Scientist: The target is THO complex subunit 6 homolog, from Percomorphaceae: TDSRVFQSCARPQYGKWISCLTTDSDWMLCGGGPSLSLWHLRSLSPTSIFPLTGCQRQTSFYQDMILAVGEGPSVAHCLLGGEVKAQIPCTPQSLNTLQLNTNSAEHRMLTVGGSSNHIDVFTNLSYRAFSLSF

The starting binder is this 70-residue minibinder: GLKEYIKKALEFLKMLEGVPDDEVKKQMMKNFMKIVMAEAKNDPDIDVERLERAFKIIWKLFFGEDLEDN

A model of the two together, with the target as the first chain:
């Protein structure tokens, strides 16, 4: 049971590697894929498993959601209970980085970048406000 | 904070990818965890118990087995 869960959260075709880890409070996200896992630090079993289709390269907590980027061209929006709520398309075909400005809710901004010379900027997580080229 | 120690752990795990022997990987990870835990005990911003629990989860995910005491 646990070994089947861990195999879905690792990348067996590349070994049992972990490609991203993120913590907030008593919670930890582990990505590497194809499944992303959410853990409470008092538990040795995952609280939620998110069946994403590609290796995650970075994850972040945001309010009552989880954001994840990786091998695909989309930011995954996941609910803490296990549902992948949405996958929002971005300009790069593969995403390496996401950055949230968390100074206040009124000035929150999501920036993502990856395998192109574009950086996508979201001022509303459901809608890309603009894309920067470099 | 806990994030900085977890970032160090992730970087260390990526280095382990180049190590061919799983028993060597495990010993290297145990040594890393001992060093980091000793460092964390002197850090007033870190909850050592949370860090230890995070390491147990990381070990389980990386090696597919529970971390035993030693």
């Amino acid at each position: 049971t646990d070994s089947r869960v861990f195999q879905s959260c690792a990348r067996p075709q590349y070994g049992k590697w972990i490609s991203c880890l993120t913590t907030d409070s008593d919670w930890m996200l582990c990505g590497g894929g194809p499944s992303l896992s959410l853990w409470h630090l008092r538990s040795l079993s995952p609280t939620s498993i998110f069946p994403l289709t590609g290796c995650q390269r970075q994850t972040s907590f945001y309010q009552d959601m989880i954001l994840a980027v990786g091998e695909g061209p989309s930011v995954a929006h996941c609910l803490l209970g296990g549902e992948v709520k949405a996958q929002i398309p971005c300009t790069p075909q593969s995403l390496n980085t996401l950055q949230l400005n968390t100074n206040s809710a009124e000035h929150r901004m999501l920036t993502v970048g990856g395998s192109s010379n574009h950086i996508d900027v979201f001022t509303n997580l459901s809608y890309r406000a603009f894309s920067l080229s470099f | 904070g806990l994030k900085e120690y977890i970032k160090k752990a992730l970087e260390f795990l990526k280095m382990l990818e180049g190590v061919p022997d799983d028993e060597v990987k495990k010993q290297m990870m145990k040594n890393f965890m001992k060093i980091v835990m000793a460092e964390a005990k002197n850090d007033p911003d870190i909850d050592v118990e949370r860090l230890e629990r995070a390491f147990k989860i990381i070990w389980k995910l990386f090696f597919g087995e529970d971390l035993e005491d030693n």

Colleague: Every structure and binding effect we discuss is computed; none comes from a measurement.

Scientist: Does changing the binder's leucine 10 to tyrosine and arginine 50 to lysine make a better binder?

Colleague: No, it's predicted to be poorer. In the starting design, Leu10 lies against target Ile18, Ser19, Cys20 and Leu21, while Arg50 forms a salt bridge with target Asp26. The candidate has no reliable pose. Tyrosine may be too bulky there, but either substitution could be responsible.

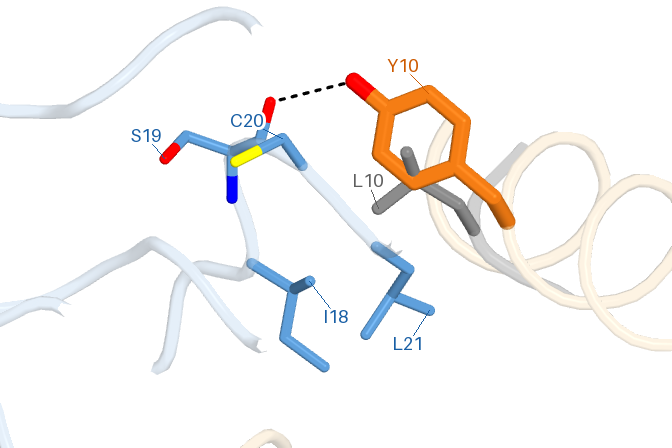
Leucine 10 to tyrosine, with the old side chain gray, the new one orange, and target Ile18, Ser19, Cys20 and Leu21 blue. These views use one predicted model apiece and draw its polar contacts as dashes; the text follows the consensus of the predictions, so the two can differ.

Scientist: What does leucine 16 to phenylalanine do to the strength of the complex?

Colleague: It's predicted to weaken it. Binder Leu16 has no consistent target contact, yet with phenylalanine the pose becomes uncertain. The contacts don't explain why.

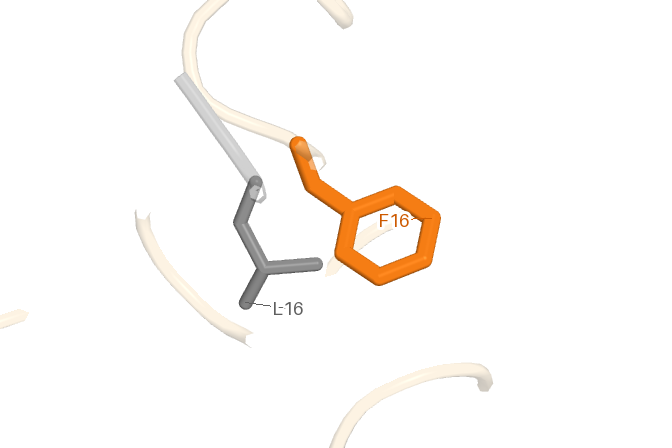
Leucine 16 to phenylalanine, with no target residue near enough to draw.

Scientist: Would phenylalanine 62 to methionine compromise the binder's hold?

Colleague: Unlikely; the predicted hold stays about the same. Phe62 rests on target Trp17 and Ile18. Methionine keeps only Ile18, which binder Leu10 stops touching. The aromatic ring seems dispensable, but the starting design remains the current lead.

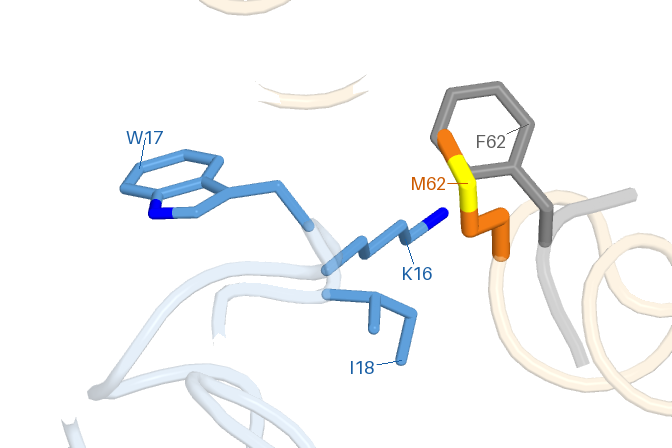
Phenylalanine 62 to methionine, beside target Lys16, Trp17 and Ile18.

Scientist: Is the binder better with leucine 2 to serine, leucine 13 to isoleucine and glutamate 17 to methionine?

Colleague: No, it's expected to be poorer. The original residues, all on the first helix, touch target Thr23, Ile18 and Trp17 respectively. The candidate finds no dependable placement. Disturbed packing along that helix is plausible, though no single substitution can be blamed.

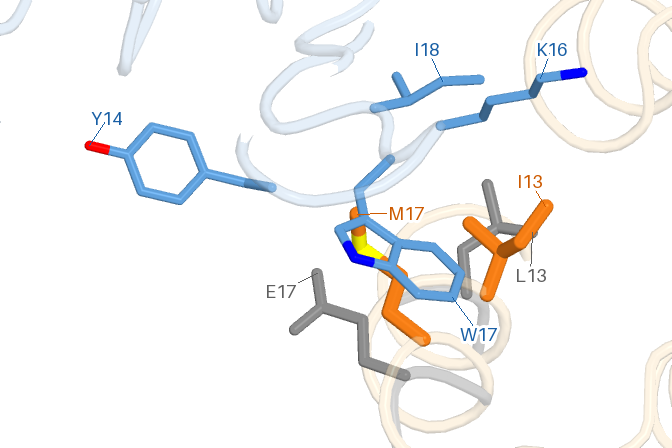
Glutamate 17 to methionine and leucine 13 to isoleucine, overlaid on the earlier pose near target Trp17 and Ile18.

Scientist: How does lysine 3 to serine affect the complex?

Colleague: It weakens it in the prediction. Lys3 only grazes target Thr23, yet serine leaves the pose unresolved. So faint a contact explains little, although serine's poorer helix-forming tendency might matter.

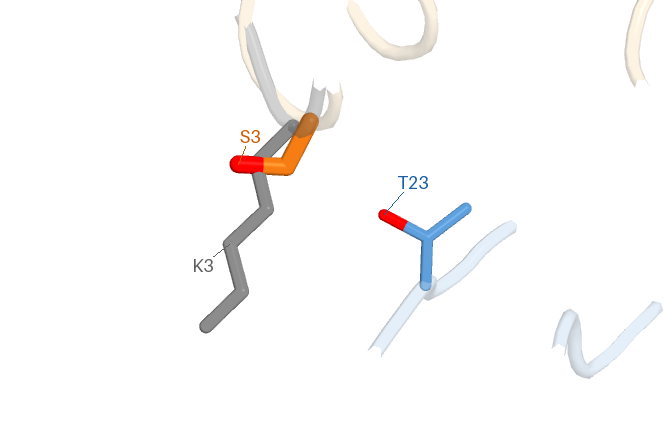
Lysine 3 to serine, overlaid on the earlier pose beside target Thr23.

Scientist: Would lysine 3 to phenylalanine, with leucine 16 to phenylalanine, loosen the hold?

Colleague: Yes, the predicted loss is large. Lys3 brushes target Thr23, Leu16 has no regular partner, and the candidate has no trustworthy pose. It fares worse than Phe16 alone, suggesting that a ring at position 3 adds its own cost.

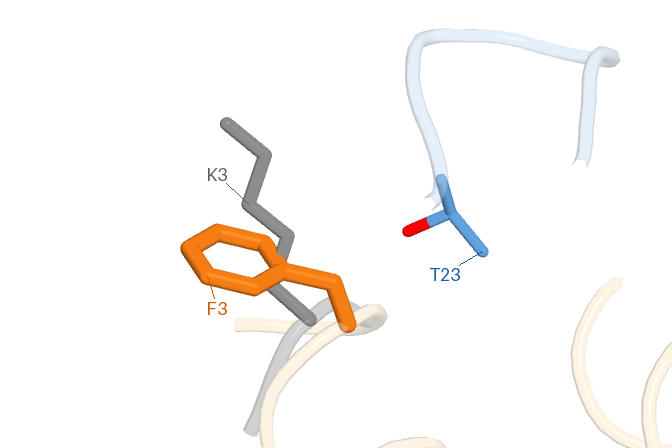
Lysine 3 to phenylalanine, overlaid on the earlier pose beside target Thr23.

Scientist: Does arginine 50 to leucine give a better binder?

Colleague: Yes, it's predicted to be better, and becomes the current lead. On the third helix, Arg50 pairs with target Asp26 and touches Leu41. Leucine gives up that salt bridge but nestles against Asp26, Leu41 and Arg42. Binder Asp47 and Glu49 now form salt bridges with target Arg42, while binder Arg53 loses its packing there. Removing a positive charge probably makes Arg42 easier to approach.

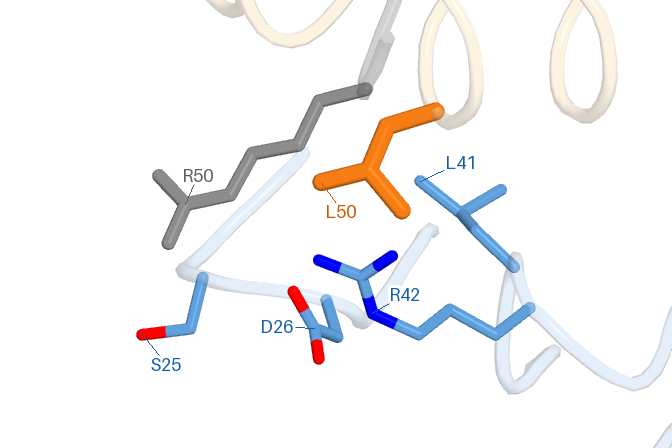
Arginine 50 to leucine, among target Ser25, Asp26, Leu41 and Arg42.

Scientist: What do lysine 14 to glycine and leucine 61 to isoleucine do to binding?

Colleague: They're predicted to weaken it, and the pose becomes unreliable. Lys14 scarcely reaches target Ser19, but Leu61 sits among target Phe6, Cys9, Cys30 and Pro34. Isoleucine's branching may fit that hydrophobic patch badly, or glycine may destabilize the first helix.

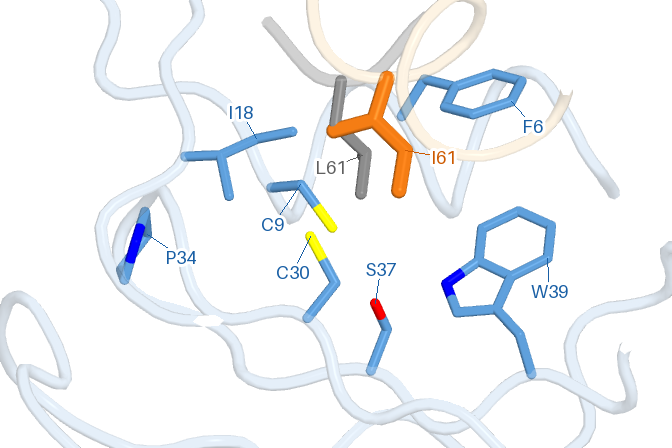
Leucine 61 to isoleucine, with surrounding target residues including Phe6, Cys9, Cys30 and Pro34.

Scientist: Would phenylalanine 62 to glutamine compromise the hold?

Colleague: Unlikely; the modelled hold is about unchanged. Glutamine keeps the packing on target Trp17 and Ile18 and hydrogen-bonds to the backbone of Lys16 and Ile18. Elsewhere, binder Arg53 regains target Arg42, but binder Glu49 loses its salt bridge and Leu50 leaves target Asp26. These shifts may cancel, and Phe62 stays.

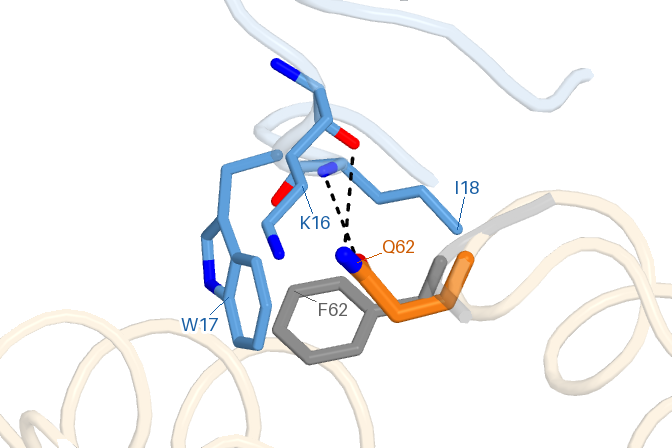
Phenylalanine 62 to glutamine, beside target Lys16, Trp17 and Ile18.

Scientist: Is the binder better with lysine 25 to arginine, arginine 53 to tryptophan and lysine 56 to leucine?

Colleague: No, it's predicted to be poorer. Position 25 loses touch with target Trp17. Trp53 covers target Leu41, Arg42 and Leu44 but lacks arginine's hydrogen bond to the Arg42 backbone. Leu56 meets target Leu44 just as lysine does. Binder Ile57 gains target Leu41, while binder Glu49 and Leu50 both lose Arg42. The added hydrophobic bulk apparently fails to offset the losses.

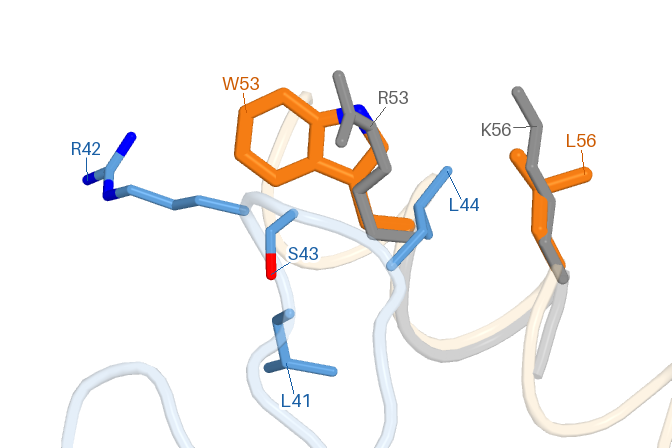
Arginine 53 to tryptophan and lysine 56 to leucine, near target Leu41, Arg42, Ser43 and Leu44.

Scientist: What happens to the complex with lysine 3 to glutamine, isoleucine 6 to methionine and arginine 53 to alanine?

Colleague: It's predicted to strengthen, so all three enter the current lead. Where lysine hardly meets the target, Gln3 hydrogen-bonds to the backbone of Leu21 and Thr23 and to Thr23 itself, and lies against Thr22. Met6 keeps isoleucine's contacts with target Leu21 and Thr23. Ala53 retains only target Leu41, giving up Leu44 and the Arg42 backbone bond. Binder Leu10 also loses target Leu21, and Leu61 loses target Cys9. Glutamine's amide suits exposed backbone and may drive the gain, but it isn't tested alone.

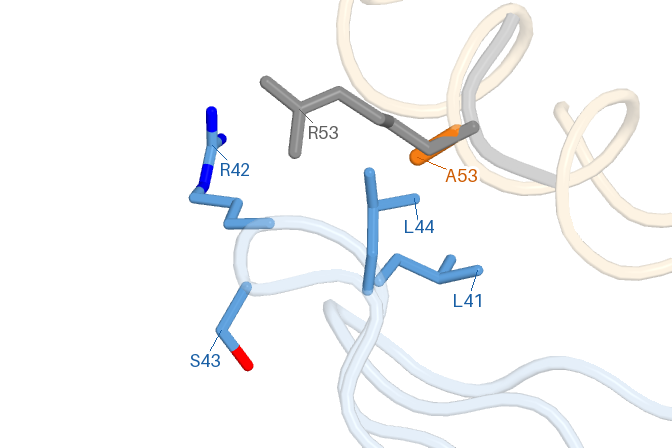
Arginine 53 to alanine, near target Leu41, Arg42, Ser43 and Leu44.

Scientist: Would alanine 53 to leucine loosen the hold?

Colleague: Unlikely; it's expected to stay much the same. Leucine extends alanine's contact with target Leu41 to Arg42 and Leu44. More contact here evidently needn't help, and Ala53 remains.

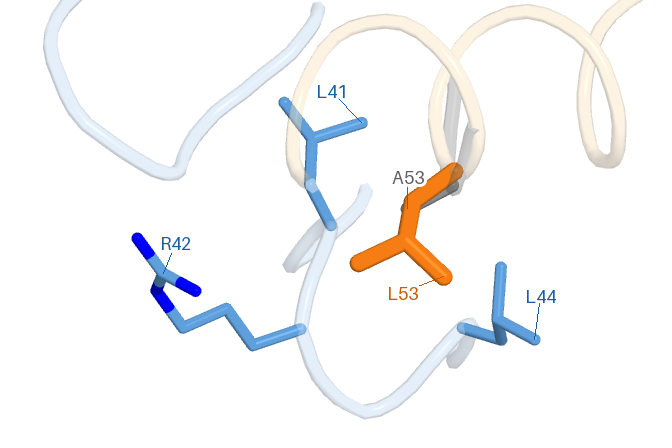
Alanine 53 to leucine, beside target Leu41, Arg42 and Leu44.

Scientist: Do methionine 6 to glutamine, alanine 54 to glutamine and lysine 56 to phenylalanine make a better binder?

Colleague: No, a far poorer one by prediction, with no credible pose. Met6 rests on target Leu21 and Thr23, Ala54 on Met28, and Lys56 on Leu44. The glutamines put polar groups against largely hydrophobic surface, and the one at 54 may also lack room. Their effects can't be separated from the phenylalanine's.

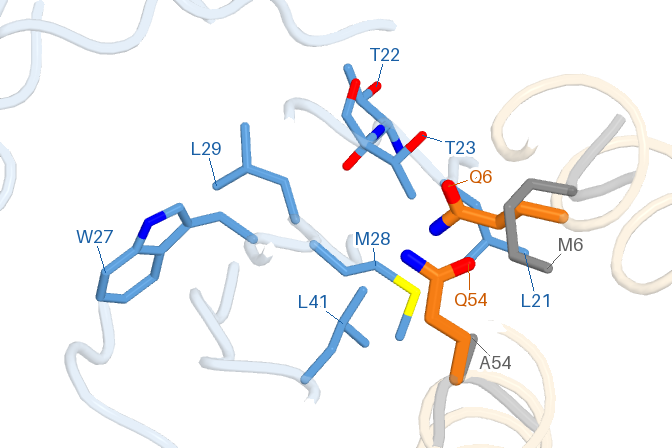
Methionine 6 to glutamine and alanine 54 to glutamine, overlaid on the earlier pose near target Leu21, Thr23 and Met28.

Scientist: What do asparagine 31 to glutamine and lysine 60 to glutamate do to the complex?

Colleague: They strengthen it in the prediction, and both join the current lead. Position 31 makes no lasting target contact either way. Lys60 has none by this stage, and glutamate only skims target Phe6. Binder Leu61 recovers target Cys9, but these small changes don't clearly explain the gain.

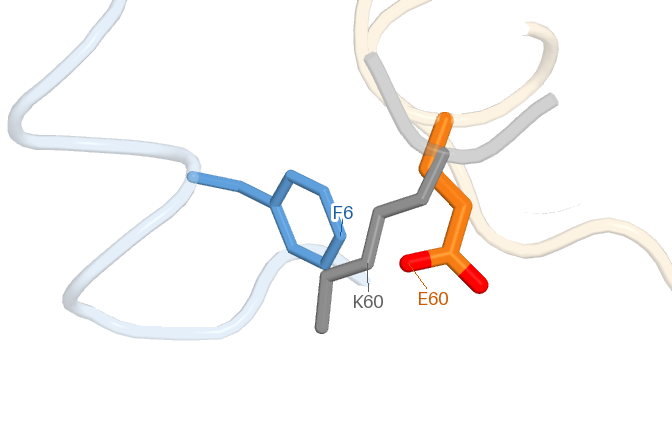
Lysine 60 to glutamate, beside target Phe6.

Scientist: Would lysine 25 to glutamine compromise the hold?

Colleague: Unlikely; it's predicted to tighten, and Gln25 is carried forward. Lys25, on the second helix, has no stable target contact in the current lead, whereas glutamine hydrogen-bonds to target Lys16. Binder Asp22 gains a salt bridge with that lysine, binder Phe62 packs against it, and binder Leu16 reaches target Trp17. As at position 50, removing a positive charge seems to let a basic target residue settle in.

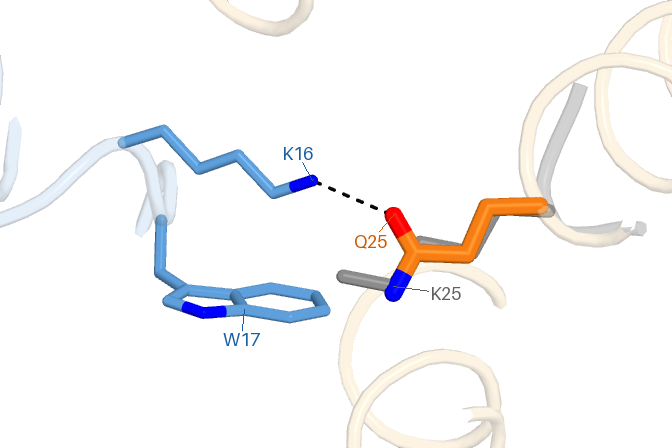
Lysine 25 to glutamine, beside target Lys16 and Trp17.

Scientist: Is the binder better with leucine 61 to asparagine?

Colleague: No, it's predicted to be much poorer. Leucine contacts target Phe6, Cys9 and Cys30, while asparagine touches only Ile18 and Cys30. Binder Leu10 also loses target Leu21, and binder Leu16 loses Trp17. A polar amide probably pays to shed water in this hydrophobic patch and gets little back.

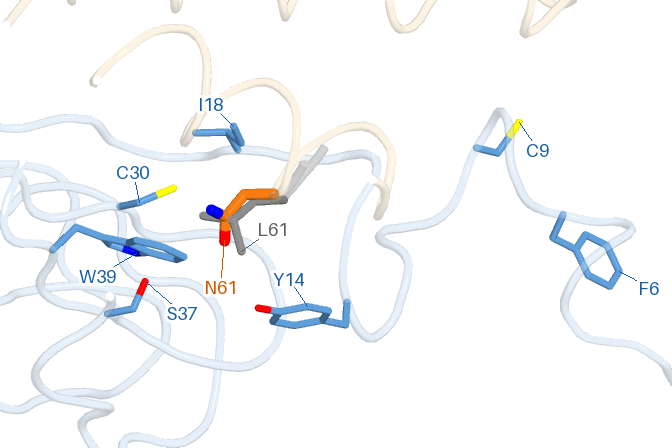
Leucine 61 to asparagine, with surrounding target residues including Phe6, Cys9, Ile18 and Cys30.

Scientist: What does isoleucine 58 to tyrosine do to the strength of the complex?

Colleague: It's predicted to weaken it greatly. Tyrosine keeps isoleucine's contact with target Leu21 and adds Ile18, which binder Phe62 loses. Binder Leu13 gains target Trp17, and binder Asp66 hydrogen-bonds to target Thr1. Despite those additions, the large ring probably crowds the middle of the interface.

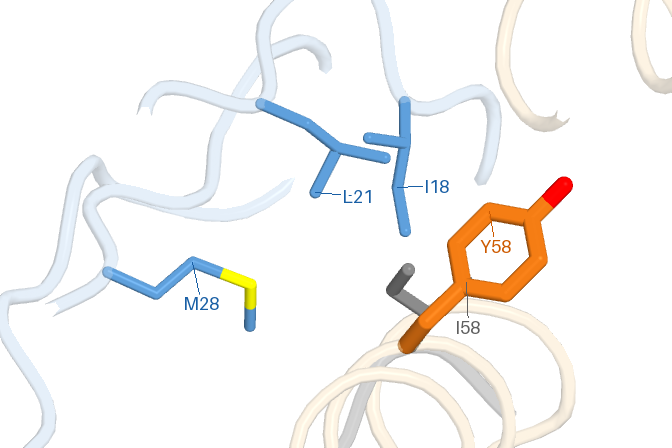
Isoleucine 58 to tyrosine, among target Ile18, Leu21 and Met28.

Scientist: Would phenylalanine 62 to glutamine compromise the hold of the current lead as it now stands?

Colleague: Unlikely; the predicted hold tightens, and the substitution is kept. Phenylalanine rests against target Lys16, Trp17 and Ile18. Glutamine still touches Trp17 and hydrogen-bonds to the backbone of Lys16 and Ile18. Binder Leu13 and Gln25 gain target Trp17, and Leu61 gains target Trp39. The same backbone bonds bring no net benefit in the earlier candidate, so their value seems to depend on the intervening substitutions, perhaps including Gln25.

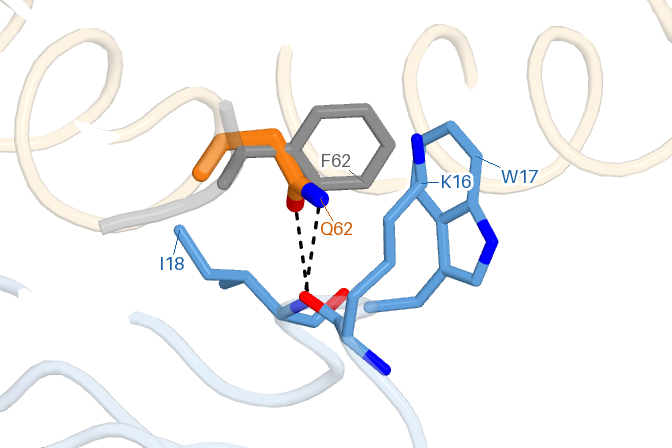
Phenylalanine 62 to glutamine, next to target Lys16, Trp17 and Ile18.

Scientist: Which design is best overall?

Colleague: That last candidate, which has a confidently modelled interface and is predicted to bind far better than the start. It carries Gln3, Met6, Gln25, Gln31, Leu50, Ala53, Glu60 and Gln62, and reads: GLQEYMKKALEFLKMLEGVPDDEVQKQMMKQFMKIVMAEAKNDPDIDVELLEAAFKIIWELQFGEDLEDN

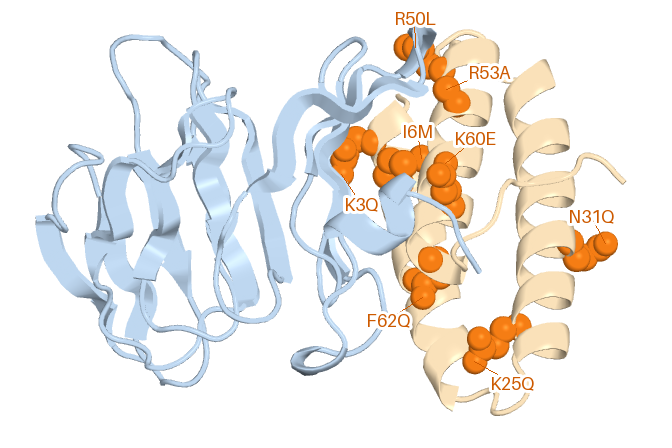
The whole final complex, with the target pale blue, the binder pale orange, and side chains that differ from the start as orange spheres.

Scientist: So what does this target want from a binder?

Colleague: The predictions favor a snug, aliphatic center. Binder Met6, Leu10, Leu13 and Ile58 cover the target stretch from Trp17 to Thr23, while Ile57 and Leu61 meet the patch formed by target Cys9, Met28, Cys30 and Trp39.

Around that center, they favor glutamines that can hydrogen-bond: position 3 to the backbone of target Leu21 and Thr23, position 62 to the backbone of Lys16 and Ile18, and position 25 to Lys16. The target's Lys16 and Arg42 pair with acidic binder residues, Asp22 for the former and Asp47 and Glu49 for the latter, with neutral side chains nearby at 25 and 50. Alanine is enough at 53.

They disfavor asparagine at 61, tyrosine at 58, phenylalanine at 16, and serine or probably phenylalanine at 3. Positive charges at 25 and 50 look best avoided, and extra contacts alone are no sign of tighter predicted binding.